Mutating a minibinder against peptide-methionine (R)-S-oxide reductase

The target was a eukaryotic peptide-methionine (R)-S-oxide reductase: MAAPGSVQKSEEEWRAVLSPEQFRILREKGTEPKFTGEYDKVFEEGVYNCSGCGTPLYKSTTKFDSGCGWPAFYEGLPGAINRSPDPDGRRTEITCAACGGHLGHVFKGEGHKVPTDERHCVNSVSVKLVPGKSTL

The starting minibinder was: GKPYKDMSPRERAMHDLMKRMRRAARRIQAGEPVALAELDELRREGDQFMHHGEPLEPDELNELWIILLAAWRRAQ

Structure prediction before any mutation:
């Protein structure tokens, strides 16, 4: 795993390498509309990397169908995910620890039948699936 | 629905945003031009209400959001 903050770029540098949609979501903390994302209903084996910096974030084995309209994971790879409370105190933002790219929000205690009882609710645009069996 | 005067500040912000989004969406669907600056402002404001883990966001907001983002993407 990349160290926290190990990938730093200026806003101008990010605009040069990200699509407008990627920039809107990863850097401007935007959200894709529910039920429209590429990975919403995808359960193929692999590893989901940050689409901005390439850092591995989630194993497909932690992905589950929450029914909420966005990809959901119950656990990130060690050290890959930072958490930060939103200013209004209602939700907790999750970001790529390496580059700070916005992933979405994490919810705890919802009663899902997953080991952590957490839902990392993640924008499809924020991640890229690398197919294939992973030993991570 | 709750009368506007009884809404919380967040509820009022969402209500007012949705009113502006409906106007813009009608213009987009009628083939009328909508300025990039207006689309960009609505997009940024809309982003503050999306990705809510609670059941409170109206399905209409999501539908308006899809229309606006498609227009915004075309303008890029």
């Amino acid at each position: 795993m990349a160290a926290p903050g190990s990938v730093q770029k200026s806003e101008e540098e990010w605009r040069a390498v990200l699509s407008p949609e990627q920039f809107r979501i990863l850097r401007e903390k935007g959200t894709e509309p529910k039920f429209t994302g590429e990975y919403d209903k995808v359960f193929e084996e692999g590893v989901y990397n940050c689409s901005g910096c390439g850092t591995p974030l989630y194993k497909s084995t932690t992905k589950f169908d929450s029914g909420c309209g966005w990809p959901a994971f119950y656990e990130g790879l060690p050290g890959a995910i930072n958490r930060s409370p939103d200013p209004d105190g209602r939700r907790t933002e999750i970001t790529c620890a390496a580059c700070g790219g916005h992933l979405g929000h994490v919810f705890k205690g919802e009663g899902h039948k997953v080991p952590t009882d957490e839902r990392h609710c993640v924008n499809s645009v924020s991640v890229k699936l690398v197919p294939g069996k992973s030993t991570l | 629905g709750k009368p506007y005067k009884d809404m919380s500040p967040r509820e009022r912000a969402m209500h007012d945003l949705m009113k502006r989004m409906r106007r813009a969406a009608r213009r987009i669907q009628a083939g009328e031009p909508v300025a990039l600056a207006e689309l960009d402002e609505l997009r940024r404001e809309g982003d503050q209400f999306m990705h809510h883990g609670e059941p409170l966001e109206p399905d209409e907001l999501n539908e308006l959001w899809i229309i606006l983002l498609a227009a915004w993407r075309r303008a890029q």

All structures and changes in binding described here were computed, and none was measured.

The first trial made the binder mutation Asp47Asn, and predicted binding worsened sharply. In the binder's second helix, Asp47 had formed a salt bridge with target Arg24, rested against target Gly30 and hydrogen-bonded to the backbone of target Thr31. The variant could not be placed reliably on the target. Asparagine is similar in size but neutral, which suggested that the charge mattered. The starting design remained the parent, the best design so far.

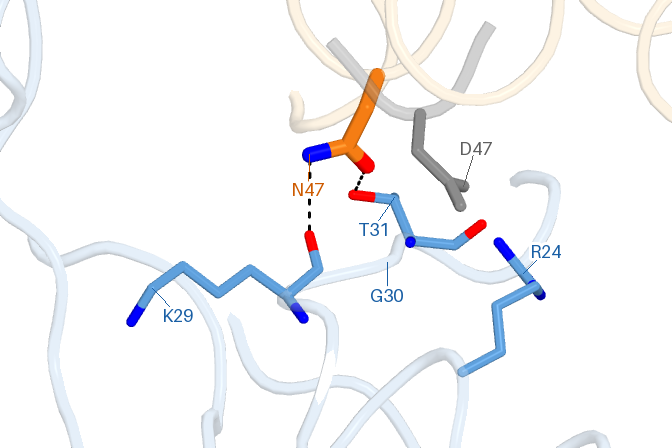
Asp47Asn, with the old side chain in gray, the new one in orange and target Arg24, Gly30 and Thr31 in blue. Here and below, any dashes link polar atoms that lie close in one sampled model; the text counts only contacts that most of the models share.

The Arg44Lys variant was predicted to associate about as readily as the parent. Arg44, also in the second helix, had paired with target Glu28 while lying near the like charge of target Arg15. Lysine made no lasting contact, so losing an attraction may have been offset by losing a repulsion. The mutation was not kept.

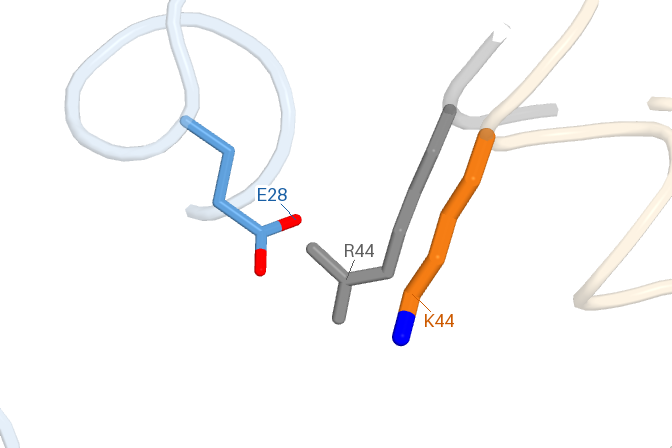
Arg44Lys beside target Glu28.

Asp47Leu behaved in the model as a severely compromised binder and was dropped. No trustworthy bound arrangement emerged. Leucine's hydrocarbon side chain can neither pair with target Arg24 nor hydrogen-bond to target Thr31, which again pointed to a need for the carboxylate.

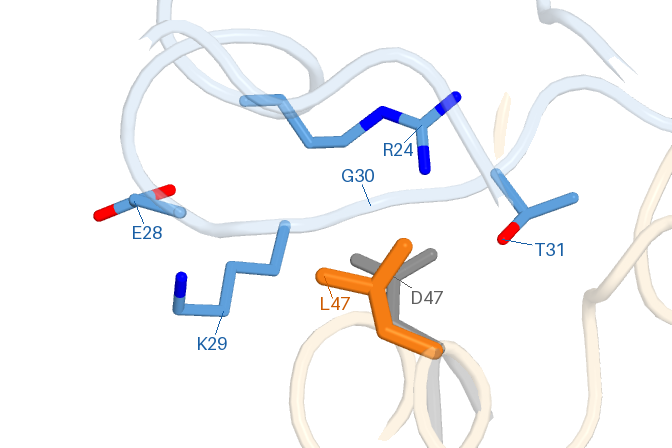
Asp47Leu, overlaid on the parent's pose, with target Arg24, Glu28, Gly30 and Thr31.

The variant combining His52Pro and Glu57Tyr was predicted to be a much stronger binder than the parent. Both original residues, in the loop between the second and third helices, had only grazed the target. Pro52 nestled against target Trp70, Phe107 and Cys121, and its backbone hydrogen-bonded to target Arg91. Tyr57 lay against target Lys34 and Trp70, with hydrogen bonds to Lys34 involving each residue's backbone. Nearby, binder His51 gained a hydrogen bond to target Arg91, while binder Gly53 lost one to target Arg119. The two rings probably helped by covering a largely nonpolar patch, though neither could be credited alone. This variant became the parent.

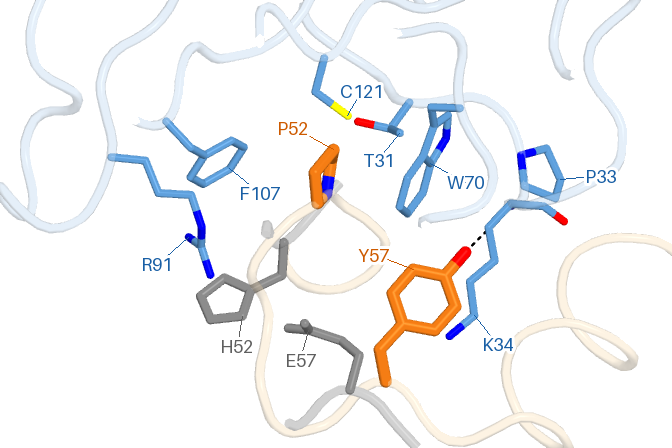
His52Pro and Glu57Tyr among target Lys34, Trp70, Arg91, Phe107 and Cys121.

With Trp72Phe, the binder was expected to hold the target far less tightly. Trp72, in the third helix, had leaned on target Pro20 and Arg24. The smaller phenyl ring perhaps could not cover that surface, but the variant's placement was too uncertain to tell. Tryptophan stayed.

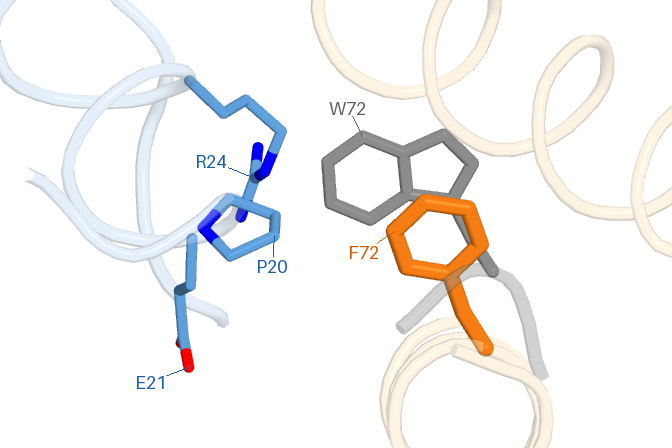
Trp72Phe next to target Pro20, Glu21 and Arg24.

The next trial concerned Leu69Glu, and computed binding fell steeply. Leu69, in the third helix, had sat against target Arg24 and Pro33. Glutamate formed a salt bridge with Arg24 but gave up that packing, and binder Pro52 lost contacts with target Arg91 and Phe107. A new charge pair apparently could not replace the nonpolar fit, and leucine was retained.

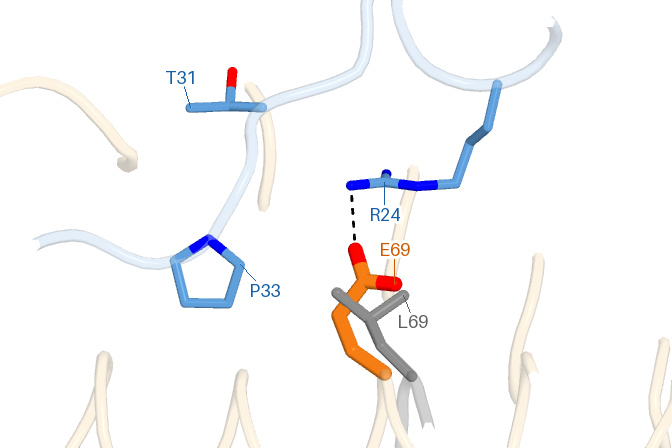
Leu69Glu with target Arg24, Thr31 and Pro33.

The Asn62Trp variant was modelled as associating much less readily than the parent. Early in the third helix, Asn62 had touched target Lys34 and hydrogen-bonded to its backbone. Tryptophan touched both target Pro33 and Lys34 but lacked that bond, and binder Tyr57 also lost a hydrogen bond to Lys34. The bulky ring probably disturbed a closely fitted polar network. The parent was unchanged.

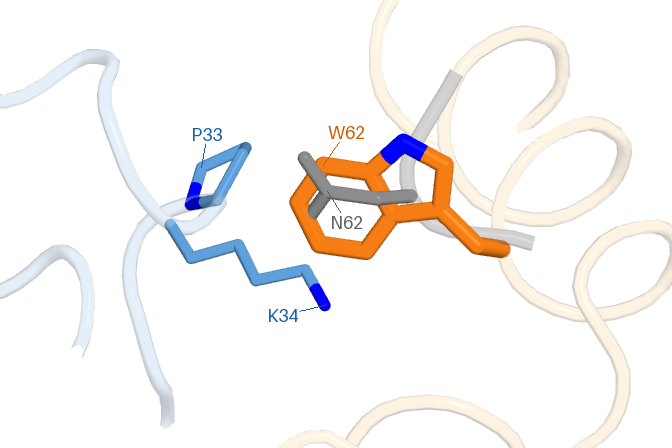
Asn62Trp beside target Pro33 and Lys34.

Glu54Tyr behaved as a poorer binder in the prediction. Glu54, in the loop, had no persistent target contact in this parent. Tyrosine reached target Phe107, but binder Pro52 lost both its contact with that ring and its hydrogen bond to target Arg91. Despite gains around target Gly30 and Thr31, tyrosine may have displaced a more useful neighbour, and it was discarded.

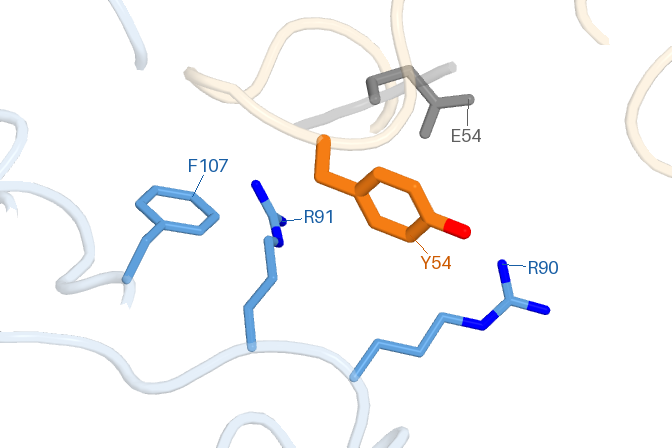
Glu54Tyr near target Arg90, Arg91 and Phe107.

The His51Ile variant was a stronger predicted binder than the parent. In the loop, His51 had touched target Thr31 and Arg91 and hydrogen-bonded to the latter, whereas isoleucine simply rested against Arg91. These reduced contacts did not explain the gain, although a branched nonpolar side chain can suit the hydrocarbon stretch of an arginine. His51Ile was carried forward.

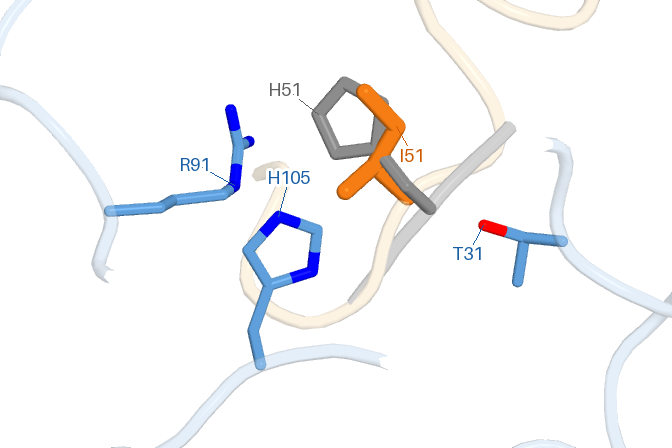
His51Ile with target Thr31, Arg91 and His105.

With Lys19Arg, the binder appeared in the model to bind about as tightly as before. Neither side chain engaged the target consistently from this site in the first helix, and the charge was conserved. The mutation was left out.

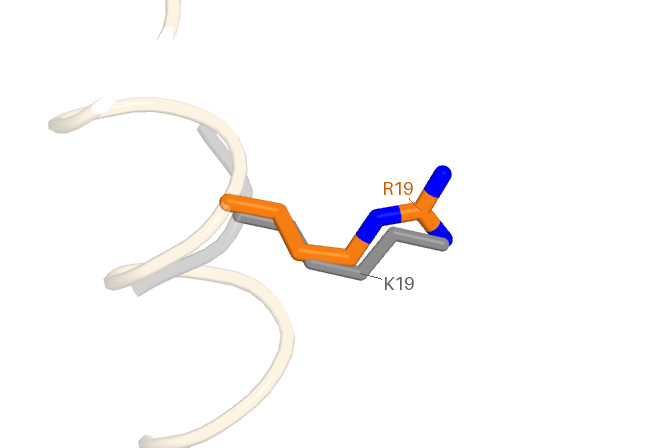
Lys19Arg, with no target residue close enough to draw.

Glu54Gln and Tyr57Phe were tried together, and predicted binding worsened greatly. In the current parent, Glu54 formed a salt bridge with target Arg91, which glutamine reduced to a hydrogen bond. Phenylalanine still lay against target Lys34 and Trp70 but lost tyrosine's hydrogen bonds to Lys34, and binder Pro52 slipped off target Phe107. This trial could not divide the loss between the two mutations, and neither was kept.

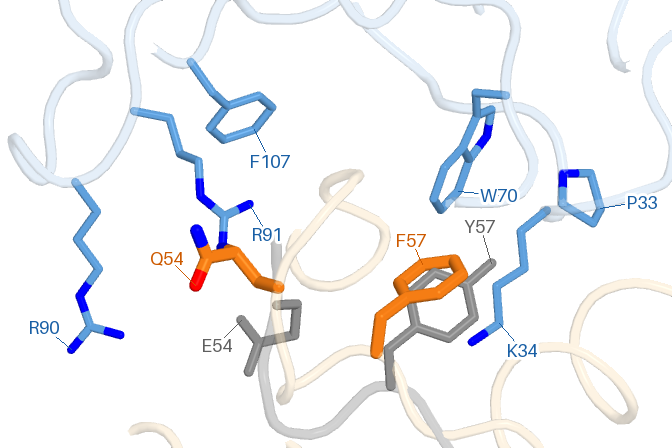
Glu54Gln and Tyr57Phe among target Lys34, Trp70, Arg91 and Phe107.

The Arg73Pro variant was expected to associate far less readily than the parent. Arg73, late in the third helix, had touched target Glu21. Proline found no stable partner, and binder Gln76 lost contact with target Pro20. Lacking a backbone amide hydrogen, proline probably distorted the end of the helix. Arginine remained.

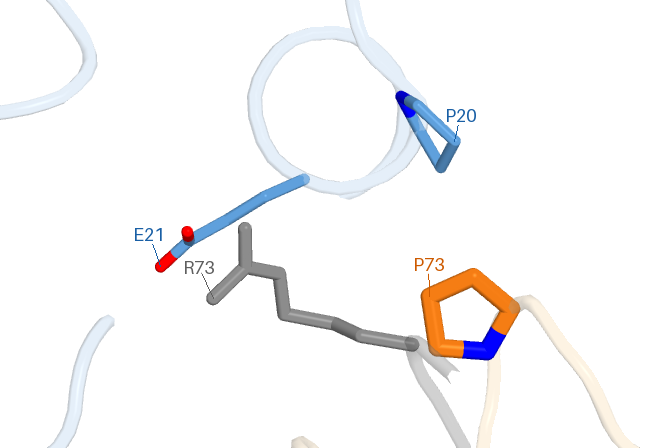
Arg73Pro near target Pro20 and Glu21.

Met50Asn was modelled as a badly impaired binder and was set aside. The backbone of Met50, in the loop, had hydrogen-bonded to target Thr31. Asparagine kept that bond, added another to the Thr31 backbone and pressed against that residue. Binder Arg43 came near the like charge of target Arg24, but binder Asp59 gained a salt bridge with target Lys34, so the contacts offered no clear reason for so large a loss.

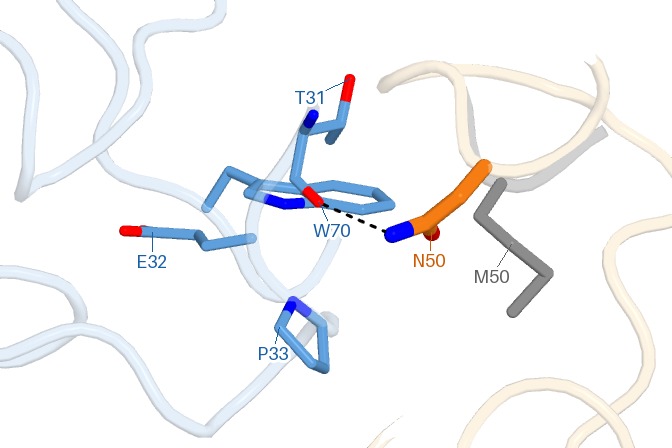
Met50Asn with target Thr31, Glu32, Pro33 and Trp70.

The variant carrying Glu54Gln alone was predicted to be a far weaker binder than the parent. Its position on the target was unresolved, leaving no new contacts to interpret. Since glutamine has glutamate's length without its charge, the salt bridge to target Arg91 seemed important. This mutation could have accounted for the earlier double mutant's loss, so the effect of Tyr57Phe remained unknown. Glu54 stayed.

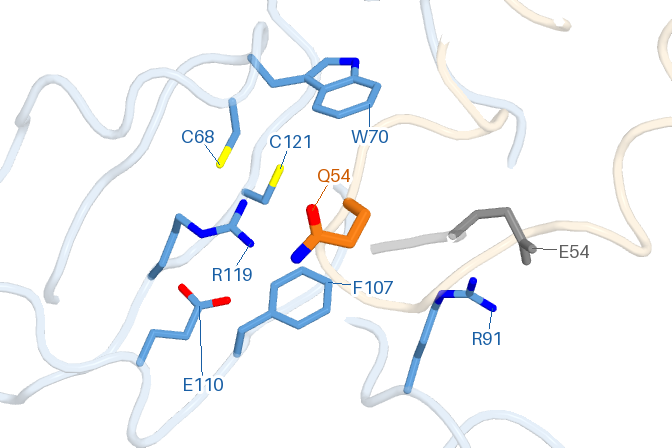
Glu54Gln, overlaid on the parent's pose, with target Trp70, Arg91, Phe107 and Arg119.

With Pro58Thr, the binder was predicted to grip the target more tightly. Neither residue at this loop position kept contact with the target, although binder Asp47 gained packing against target Gly30. Removing proline's backbone constraint may have let the binder settle differently, but direct contacts gave no explanation. The variant became the parent.

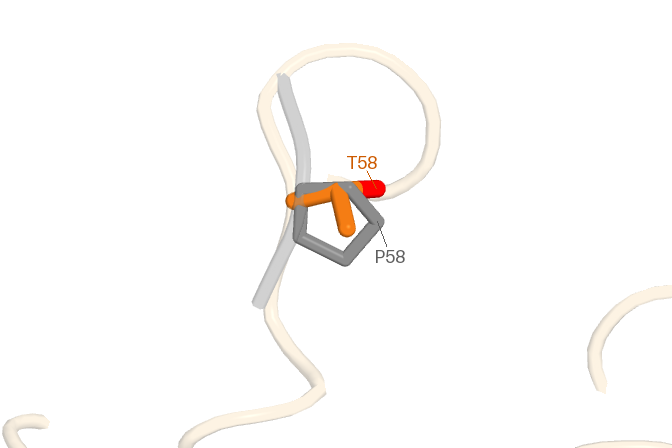
Pro58Thr, with no target residue near enough to show.

Arg73Tyr came next, and computed binding held roughly level. In this parent, Arg73 touched target Glu21 and formed a salt bridge with it. Tyrosine spread across target Pro20, Glu21 and Arg24 and hydrogen-bonded to Arg24, but binder Asp47 and Trp72 each lost some packing. The gains and losses plausibly cancelled, and the mutation was not adopted.

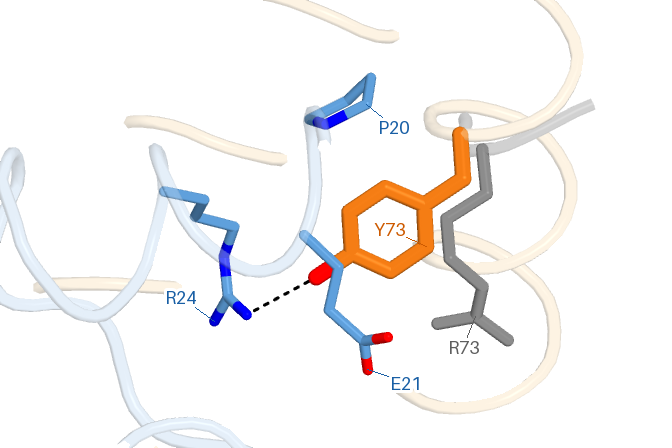
Arg73Tyr beside target Pro20, Glu21 and Arg24.

The Glu54Asp variant was computed to associate much less readily than the parent. Aspartate preserved the negative charge but lost the salt bridge to target Arg91 and formed no lasting replacement. Being one methylene shorter, it probably could not reach. Glutamate was retained.

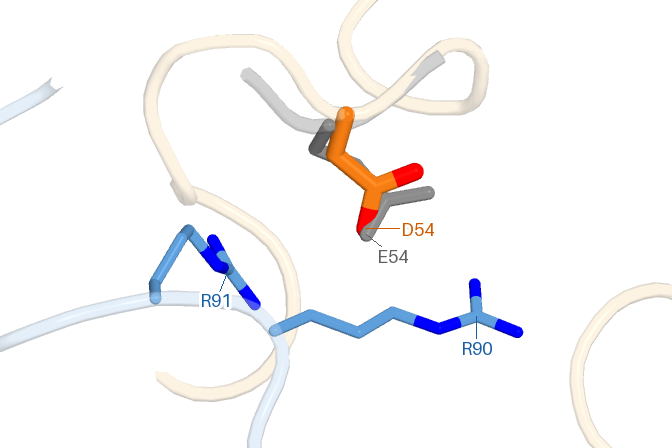
Glu54Asp near target Arg90 and Arg91.

Arg73Lys behaved in the prediction as roughly the parent's equal and was not taken up. Lysine still touched target Glu21, though without the salt bridge. That charge pair therefore seemed dispensable, supporting the idea that proline had done its damage here through the backbone.

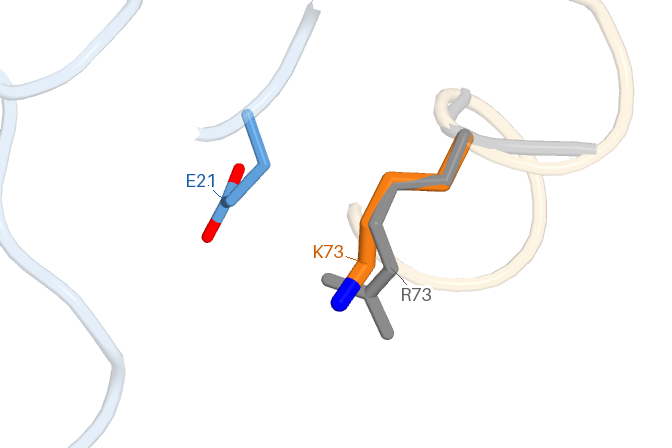
Arg73Lys next to target Glu21.

The best design overall carried His51Ile, His52Pro, Glu57Tyr and Pro58Thr, and was predicted to bind far better than the starting design: GKPYKDMSPRERAMHDLMKRMRRAARRIQAGEPVALAELDELRREGDQFMIPGEPLYTDELNELWIILLAAWRRAQ

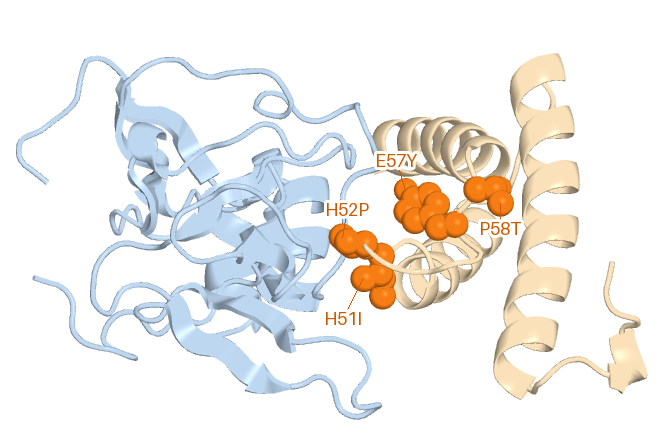
The whole final complex, with the target in pale blue, the binder in pale orange and the mutated side chains as orange spheres.

The predictions favored a binder with two well-placed acidic side chains: Asp47 facing target Arg24, and Glu54 reaching target Arg91. Neutral replacements fared poorly at both, and position 54 appeared to need length as well as charge. In the loop, they favored Pro52 and Tyr57 as a pair, covering target Trp70, Phe107, Cys121 and Lys34, together with methionine at 50, isoleucine at 51 and threonine at 58.

Along the binder's third helix, the predictions favored a small hydrogen-bonding side chain at 62 for the backbone of target Lys34, a nonpolar one at 69 against target Arg24 and Pro33, and a large aromatic one at 72 over target Pro20 and Arg24. Binder Arg43 paired with target Glu28, and binder Trp65 and Ile66 covered target Pro33, but these were never varied. Binder positions 19, 44 and 73 tolerated swaps between lysine and arginine, and 73 also accepted tyrosine. The changes to avoid were added bulk at 62, an acid at 69, a smaller ring at 72 and proline at 73. Extra contacts at a mutated position did not reliably improve predicted binding, particularly when other binder residues lost theirs.